# A nanobody against a Caulobacter iron chaperone

The site considered here, on an iron chaperone from an unclassified Caulobacter, posed a problem of mixed chemistry. Aromatic and aliphatic side chains lay close to lysines, polar amides and stretches of loop backbone. A binder had to cover the oily groups without leaving the polar ones buried and unpaired.

The target sequence, possibly a single domain of the protein: MVQSTAASVDDFLREVDLERRPALDRLRSLCRETFGADSELMAFGMPAYGDPKAPWIAFNSQKQHIALYAGQGAIERFGDRLGAASCGKGCIRWRRPDRMDFDVIADILADVKARKASGCA

The starting binder, a 116-residue nanobody (VHH): EVQLQASGGGLVQAGGSLRLSCAASRSIFKDSISGWYRQAPGKQRELVASIESDDDTNYPDSVKGRFAISRDNAENTVYLQMNSLKPEDTAVYYCNTLTSNMEAFWGQGTQVTVSS

All structures and binding changes below were computational predictions, not experimental observations. Residues are numbered sequentially along each chain, without an antibody numbering scheme. Each design was made from, and compared with, the best one up to that point, called the reference.

## CDR1 and CDR3 around the target's Phe44

One would expect the I33L variant to bind the target about as tightly as the reference, which was then the starting nanobody. The binder's Ile33, in CDR1, had rested against the target's Phe44, Met46 and Tyr69, whereas leucine only grazed Gln3, Met46 and Tyr69. Elsewhere, the binder's Tyr37 lost a hydrogen bond and its Leu47 and Asn58 reached the target's N-terminus, so gains may have offset losses. The swap was not kept.

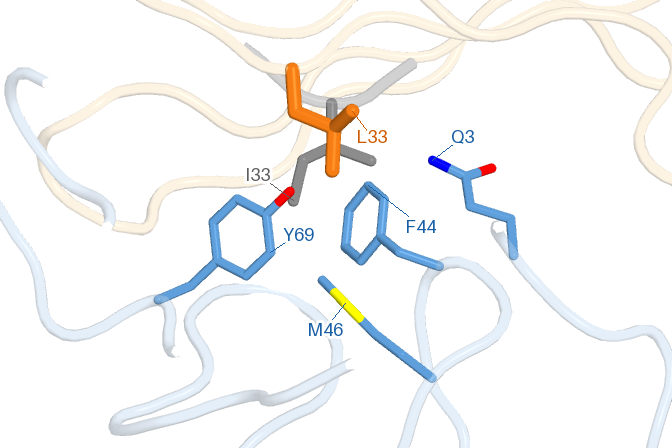
I33L beside the target's Gln3, Phe44, Met46 and Tyr69, with the old side chain in gray, the new one in orange and target residues in blue. The close-ups each come from a single predicted structure, whose polar contacts are dashed; the discussion ignores those that don't recur across predictions.

L98T was predicted to be highly unfavorable for binding. The binder's Leu98, in CDR3, had lain against the target's Phe44 and Pro55, and with threonine the nanobody could not be placed reliably. A shorter, partly polar side chain probably covered these nonpolar rings poorly. Leu98 stayed.

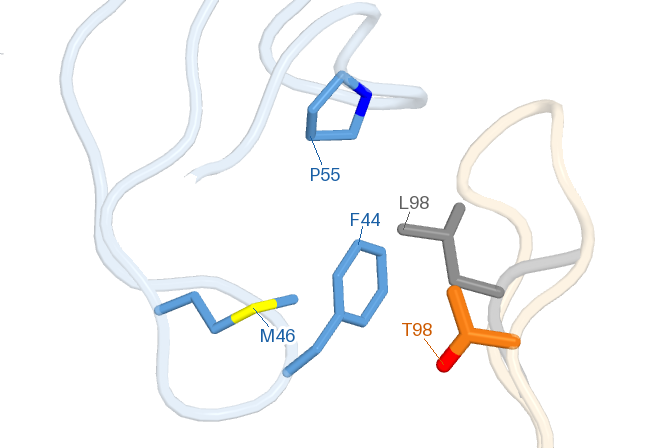
L98T with the target's Phe44, Met46 and Pro55.

The I33F swap left predicted affinity essentially unchanged. Phenylalanine kept isoleucine's contacts with the target's Phe44 and Met46 but not with Tyr69, and the salt bridge from the binder's Asp56 to the target's Lys63 disappeared. The position seemed to have room for a ring without profiting from it, and Ile33 was retained.

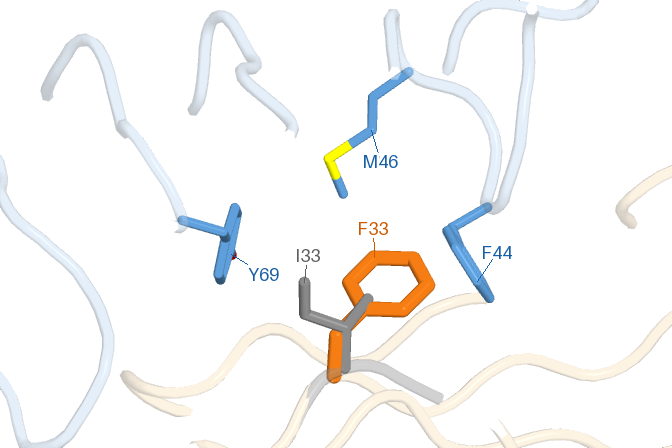
I33F with the target's Phe44, Met46 and Tyr69.

Our model estimated that N96Y did not appreciably change binding. Tyrosine at this CDR3 position touched the target's Phe44, as asparagine had. The binder's Trp106 also reached Phe44, while its Met102 lost touch with the target's Ala70. The extra aromatic surface brought no evident net benefit and was not adopted.

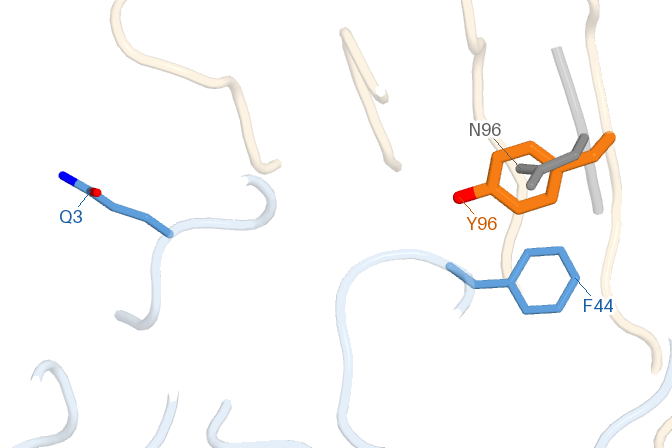
N96Y with the target's Gln3 and Phe44.

## CDR3 along the target's Pro52–Pro55 loop

The A104D variant would be expected to bind far more weakly than the reference. The binder's Ala104 had sat against the target's Lys53, with a hydrogen bond between their backbones. Aspartate might look like a natural partner for lysine, yet no dependable complex emerged. Its short side chain may have held a negative charge too near the loop's backbone carbonyls. The swap was dropped.

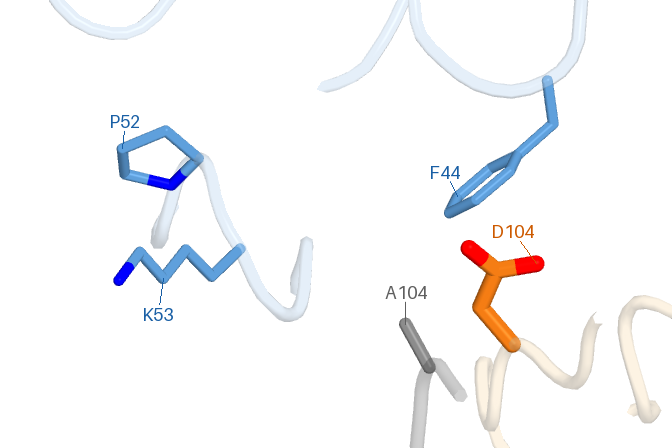
A104D with the target's Phe44, Pro52 and Lys53.

D54S/L98Y was computed to be strongly unfavorable for binding, and neither swap was kept. The binder's Asp54, in CDR2, had only brushed the target's Gln62 and Arg93, while Leu98 had covered Phe44 and Pro55. The variant had no credible bound arrangement. Tyrosine may have been too bulky for leucine's place, but the effects of the two swaps could not be separated.

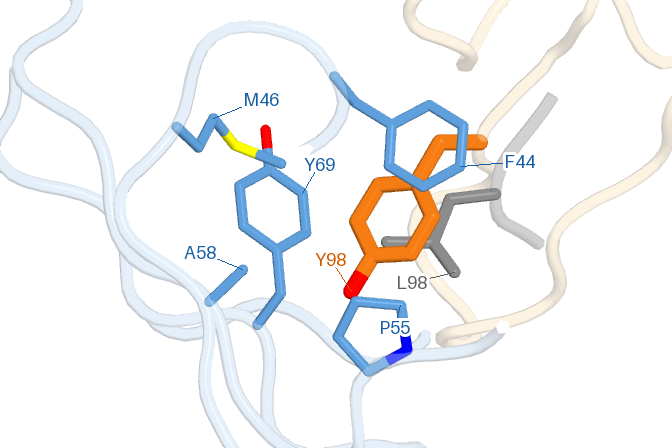
L98Y with the target's Phe44, Met46, Pro55, Ala58 and Tyr69.

L98S sharply lowered predicted affinity. Serine removed most of the hydrocarbon that had met the target's Phe44 and Pro55, and the binder's position again became uncertain. Together with the threonine and tyrosine designs, this suggested that the spot suited a medium-sized, fully nonpolar side chain. The reference kept Leu98.

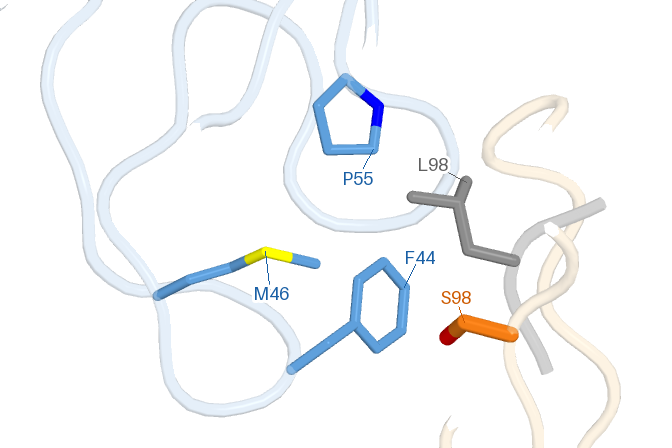
L98S with the target's Phe44, Met46 and Pro55.

By our model's estimate, A104Q boosted binding. Where alanine had bonded only to the backbone of the target's Lys53, glutamine formed hydrogen bonds to the backbone of both Pro52 and Lys53. Its neutral amide can donate hydrogen bonds to carbonyls, which might explain why it fared so differently from aspartate. The binder's Leu47 also gained contact with the target's Phe44, and its Glu52 with Met46, although the Asp56 salt bridge was lost. This design became the reference.

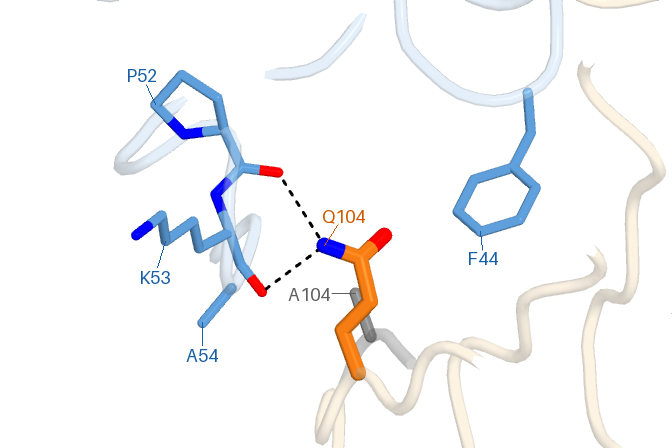
A104Q with the target's Phe44, Pro52, Lys53 and Ala54.

## CDR2 facing the target's Met46, Gln62 and Lys63

One would expect the E52F variant to bind more tightly than the new reference. The binder's Glu52 had touched the target's Met46 and made hydrogen bonds to Asn60, Gln62 and Tyr69. Phenylalanine gave up those bonds and lay against Met46 and Gln62. The binder's Asp54 also gained a hydrogen bond to the target's His65, while Ile33 lost contact with Met46. Burying a carboxylate means stripping it of water, and the old bonds may not have repaid that cost. Phe52 joined Gln104 in the reference.

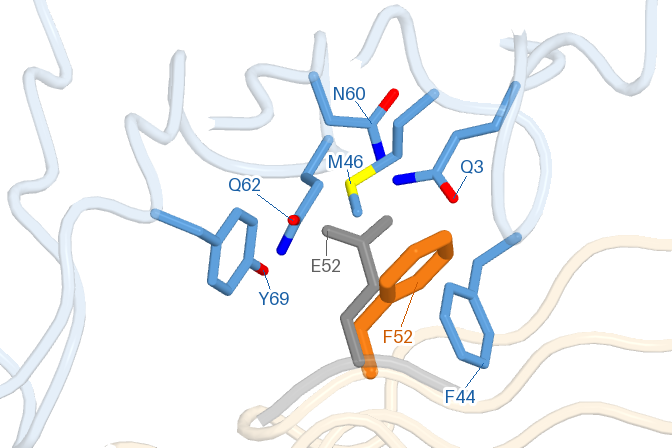
E52F with the target's Gln3, Phe44, Met46, Asn60, Gln62 and Tyr69.

D56R was very unfavorable for modelled binding. The binder's Asp56 had touched the target's Lys63 and hydrogen-bonded to its backbone, but arginine found no lasting partner. Nearby, the binder's Ser50 and Ser53 lost hydrogen bonds to the target's Phe44 backbone and Arg93, respectively. A positive charge facing a lysine plausibly unsettled CDR2, and the swap was discarded.

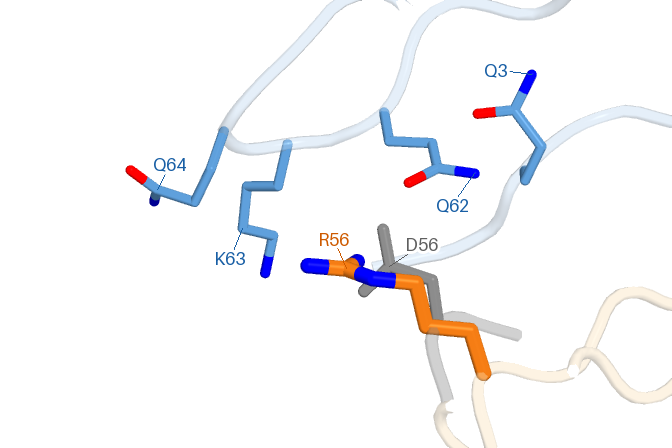
D56R with the target's Gln3, Gln62, Lys63 and Gln64.

## CDR2 and CDR3 around the target's Tyr69 and Gln72

The paired swaps S53P/S100Y raised predicted affinity. In CDR2, proline traded serine's hydrogen bond to the target's Arg93 for contact with Tyr69, which the binder's Phe52 now also reached. In CDR3, Tyr100 preserved serine's backbone bond to the target's Gln72 and its contact with Lys89, and also lay against Gln72. Closer nonpolar contact may have helped, but neither swap was tried alone, so the credit belonged to the pair. Both were carried into the reference.

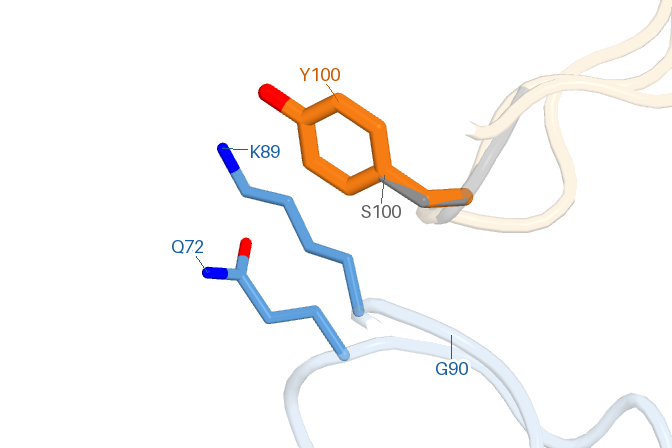
S100Y with the target's Gln72, Lys89 and Gly90.

Our model estimated that P53I/M102Q greatly diminished binding. Isoleucine lost proline's contact with the target's Tyr69 and only skimmed Lys89. The binder's Met102 had nestled among the target's Ile57, Tyr69, Ala70 and Gly71, whereas glutamine lay against Trp56, Gly71 and Lys116 and bonded to the Trp56 backbone. With the binder's Phe52 also leaving Tyr69, that ring lost much of its cover. This was a likely cause, though neither swap could be singled out, and both were dropped.

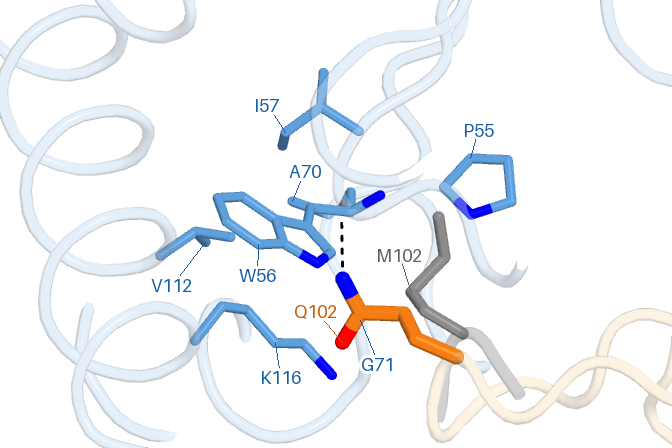
M102Q with the target's Pro55, Trp56, Ile57, Ala70, Gly71, Val112 and Lys116.

On this reference, the I33L variant would be expected to bind far more weakly, although the same swap had been neutral in the starting nanobody. Leucine kept isoleucine's contacts with the target's Phe44 and Tyr69 and added Met46, so local contacts did not explain the drop. In CDR2, however, Asp54 came away from the target's His65 and Asp56 loosened against Lys63. The remodelled interface may have become less tolerant of a change in shape here. Ile33 stayed.

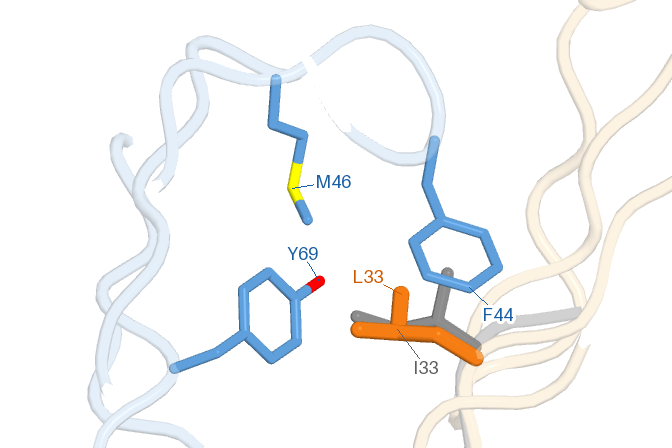
I33L with the target's Phe44, Met46 and Tyr69.

F52M was predicted to be unfavorable for binding. The reference's Phe52 touched the target's Met46, Asn60, Gln62 and Tyr69, and methionine kept all but Asn60. The binder's Leu98 and Gln104 also slipped from the target's Pro55 and Ala54, respectively. Being nonpolar was apparently not enough, and a broad, rigid ring may have filled the space better than a flexible chain. Phe52 was retained.

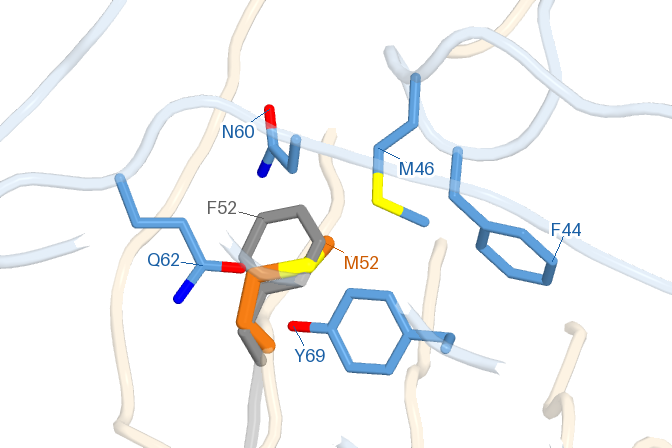
F52M with the target's Phe44, Met46, Asn60, Gln62 and Tyr69.

## Polar contacts near the target's lysines

D56E kept computed affinity about where it was. Like aspartate, glutamate touched the target's Lys63 and bonded to its backbone, and it also reached Gln62. The binder's Ser50 and Asp54 lost hydrogen bonds to the target's Phe44 backbone and His65 without evident net cost. Set beside the arginine design, this suggested that charge mattered more here than exact length. The reference was unchanged.

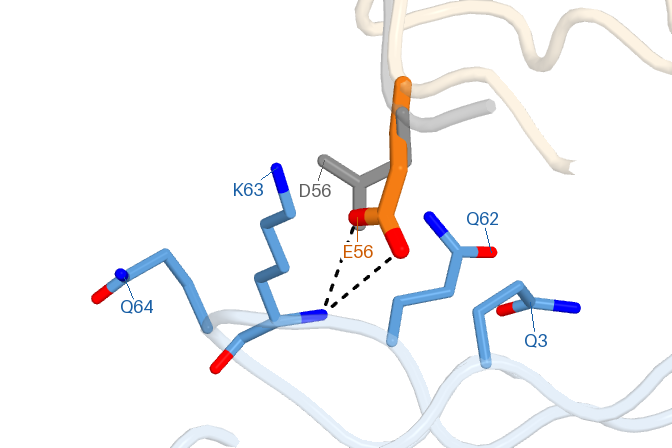
D56E with the target's Gln3, Gln62, Lys63 and Gln64.

Our model estimated that D31S/Q104E weakened binding severely. In CDR1, Ser31 still touched the target's Lys89, as aspartate had. The reference's Gln104 had bonded to the target's Lys53 backbone and rested on Ala54, but glutamate made only glancing contact with Phe44, Lys53, Ala54 and Pro55. That fitted the idea that this loop preferred an amide to an acid, although this design could not apportion the loss. Neither swap was kept.

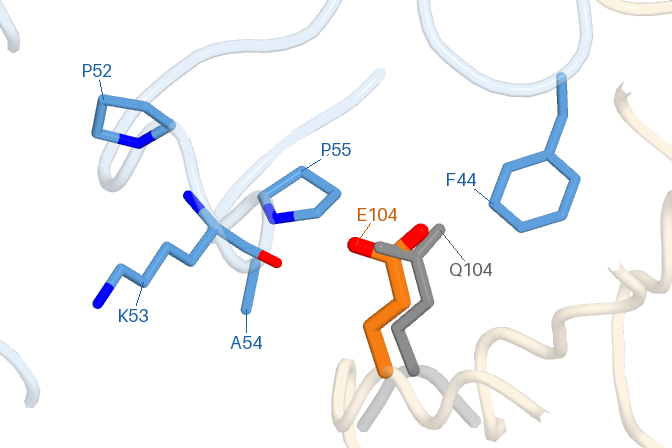
Q104E with the target's Phe44, Pro52, Lys53, Ala54 and Pro55.

With D31S alone, one would also expect far weaker binding than with the reference. Serine again stayed against the target's Lys89, but the binder's Phe52, Pro53 and Asp54 lost their respective links to the target's Gln62, Tyr69 and His65, just as in the double swap. Aspartate's attraction to Lys89 may have helped position the binder, although the reference showed no salt bridge there. Since D31S sufficed for a large predicted loss, the previous result could not be pinned on Q104E. Asp31 stayed.

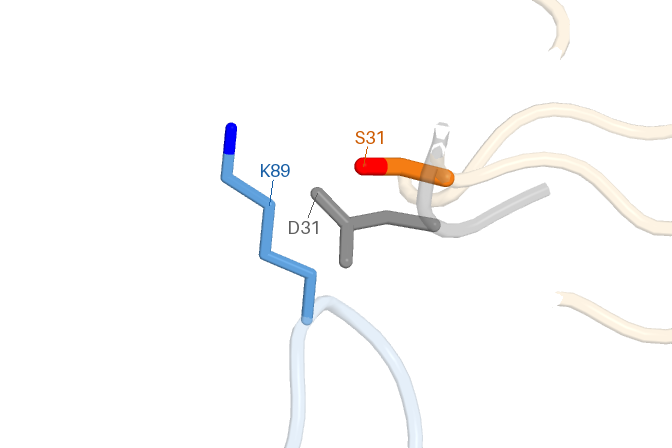
D31S with the target's Lys89.

## The resulting interface

The best design overall was E52F/S53P/S100Y/A104Q. It was predicted to bind far better than the starting nanobody, and its interface was modelled with confidence.

Its sequence: EVQLQASGGGLVQAGGSLRLSCAASRSIFKDSISGWYRQAPGKQRELVASIFPDDDTNYPDSVKGRFAISRDNAENTVYLQMNSLKPEDTAVYYCNTLTYNMEQFWGQGTQVTVSS

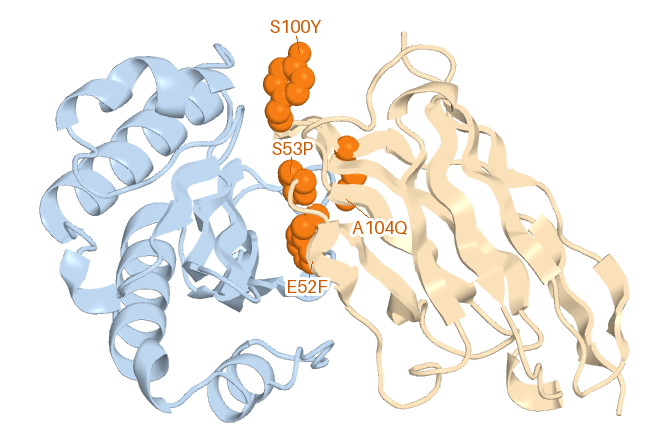
The whole final complex, with the target in pale blue, the binder in pale orange and the side chains that differ from the start as orange spheres.

The predictions favored close nonpolar cover of the target's Phe44, Met46, Pro55 and Tyr69. On the binder, this meant leucine at 98, an aromatic ring at 52 and, in the final setting, isoleucine at 33. Pro53 and Tyr100 were favored as a pair, and Met102 appeared worth keeping against the target's Ile57 and Tyr69, though it was never changed alone.

Around that core, the predictions favored glutamine at binder position 104 for the target's loop backbone, aspartate at 31 beside the target's Lys89, and either acid at 56 beside Lys63. They argued against small polar residues at 98, arginine at 56, serine at 31 and aspartate at 104, where a nearby lysine was not enough to make an acid suitable.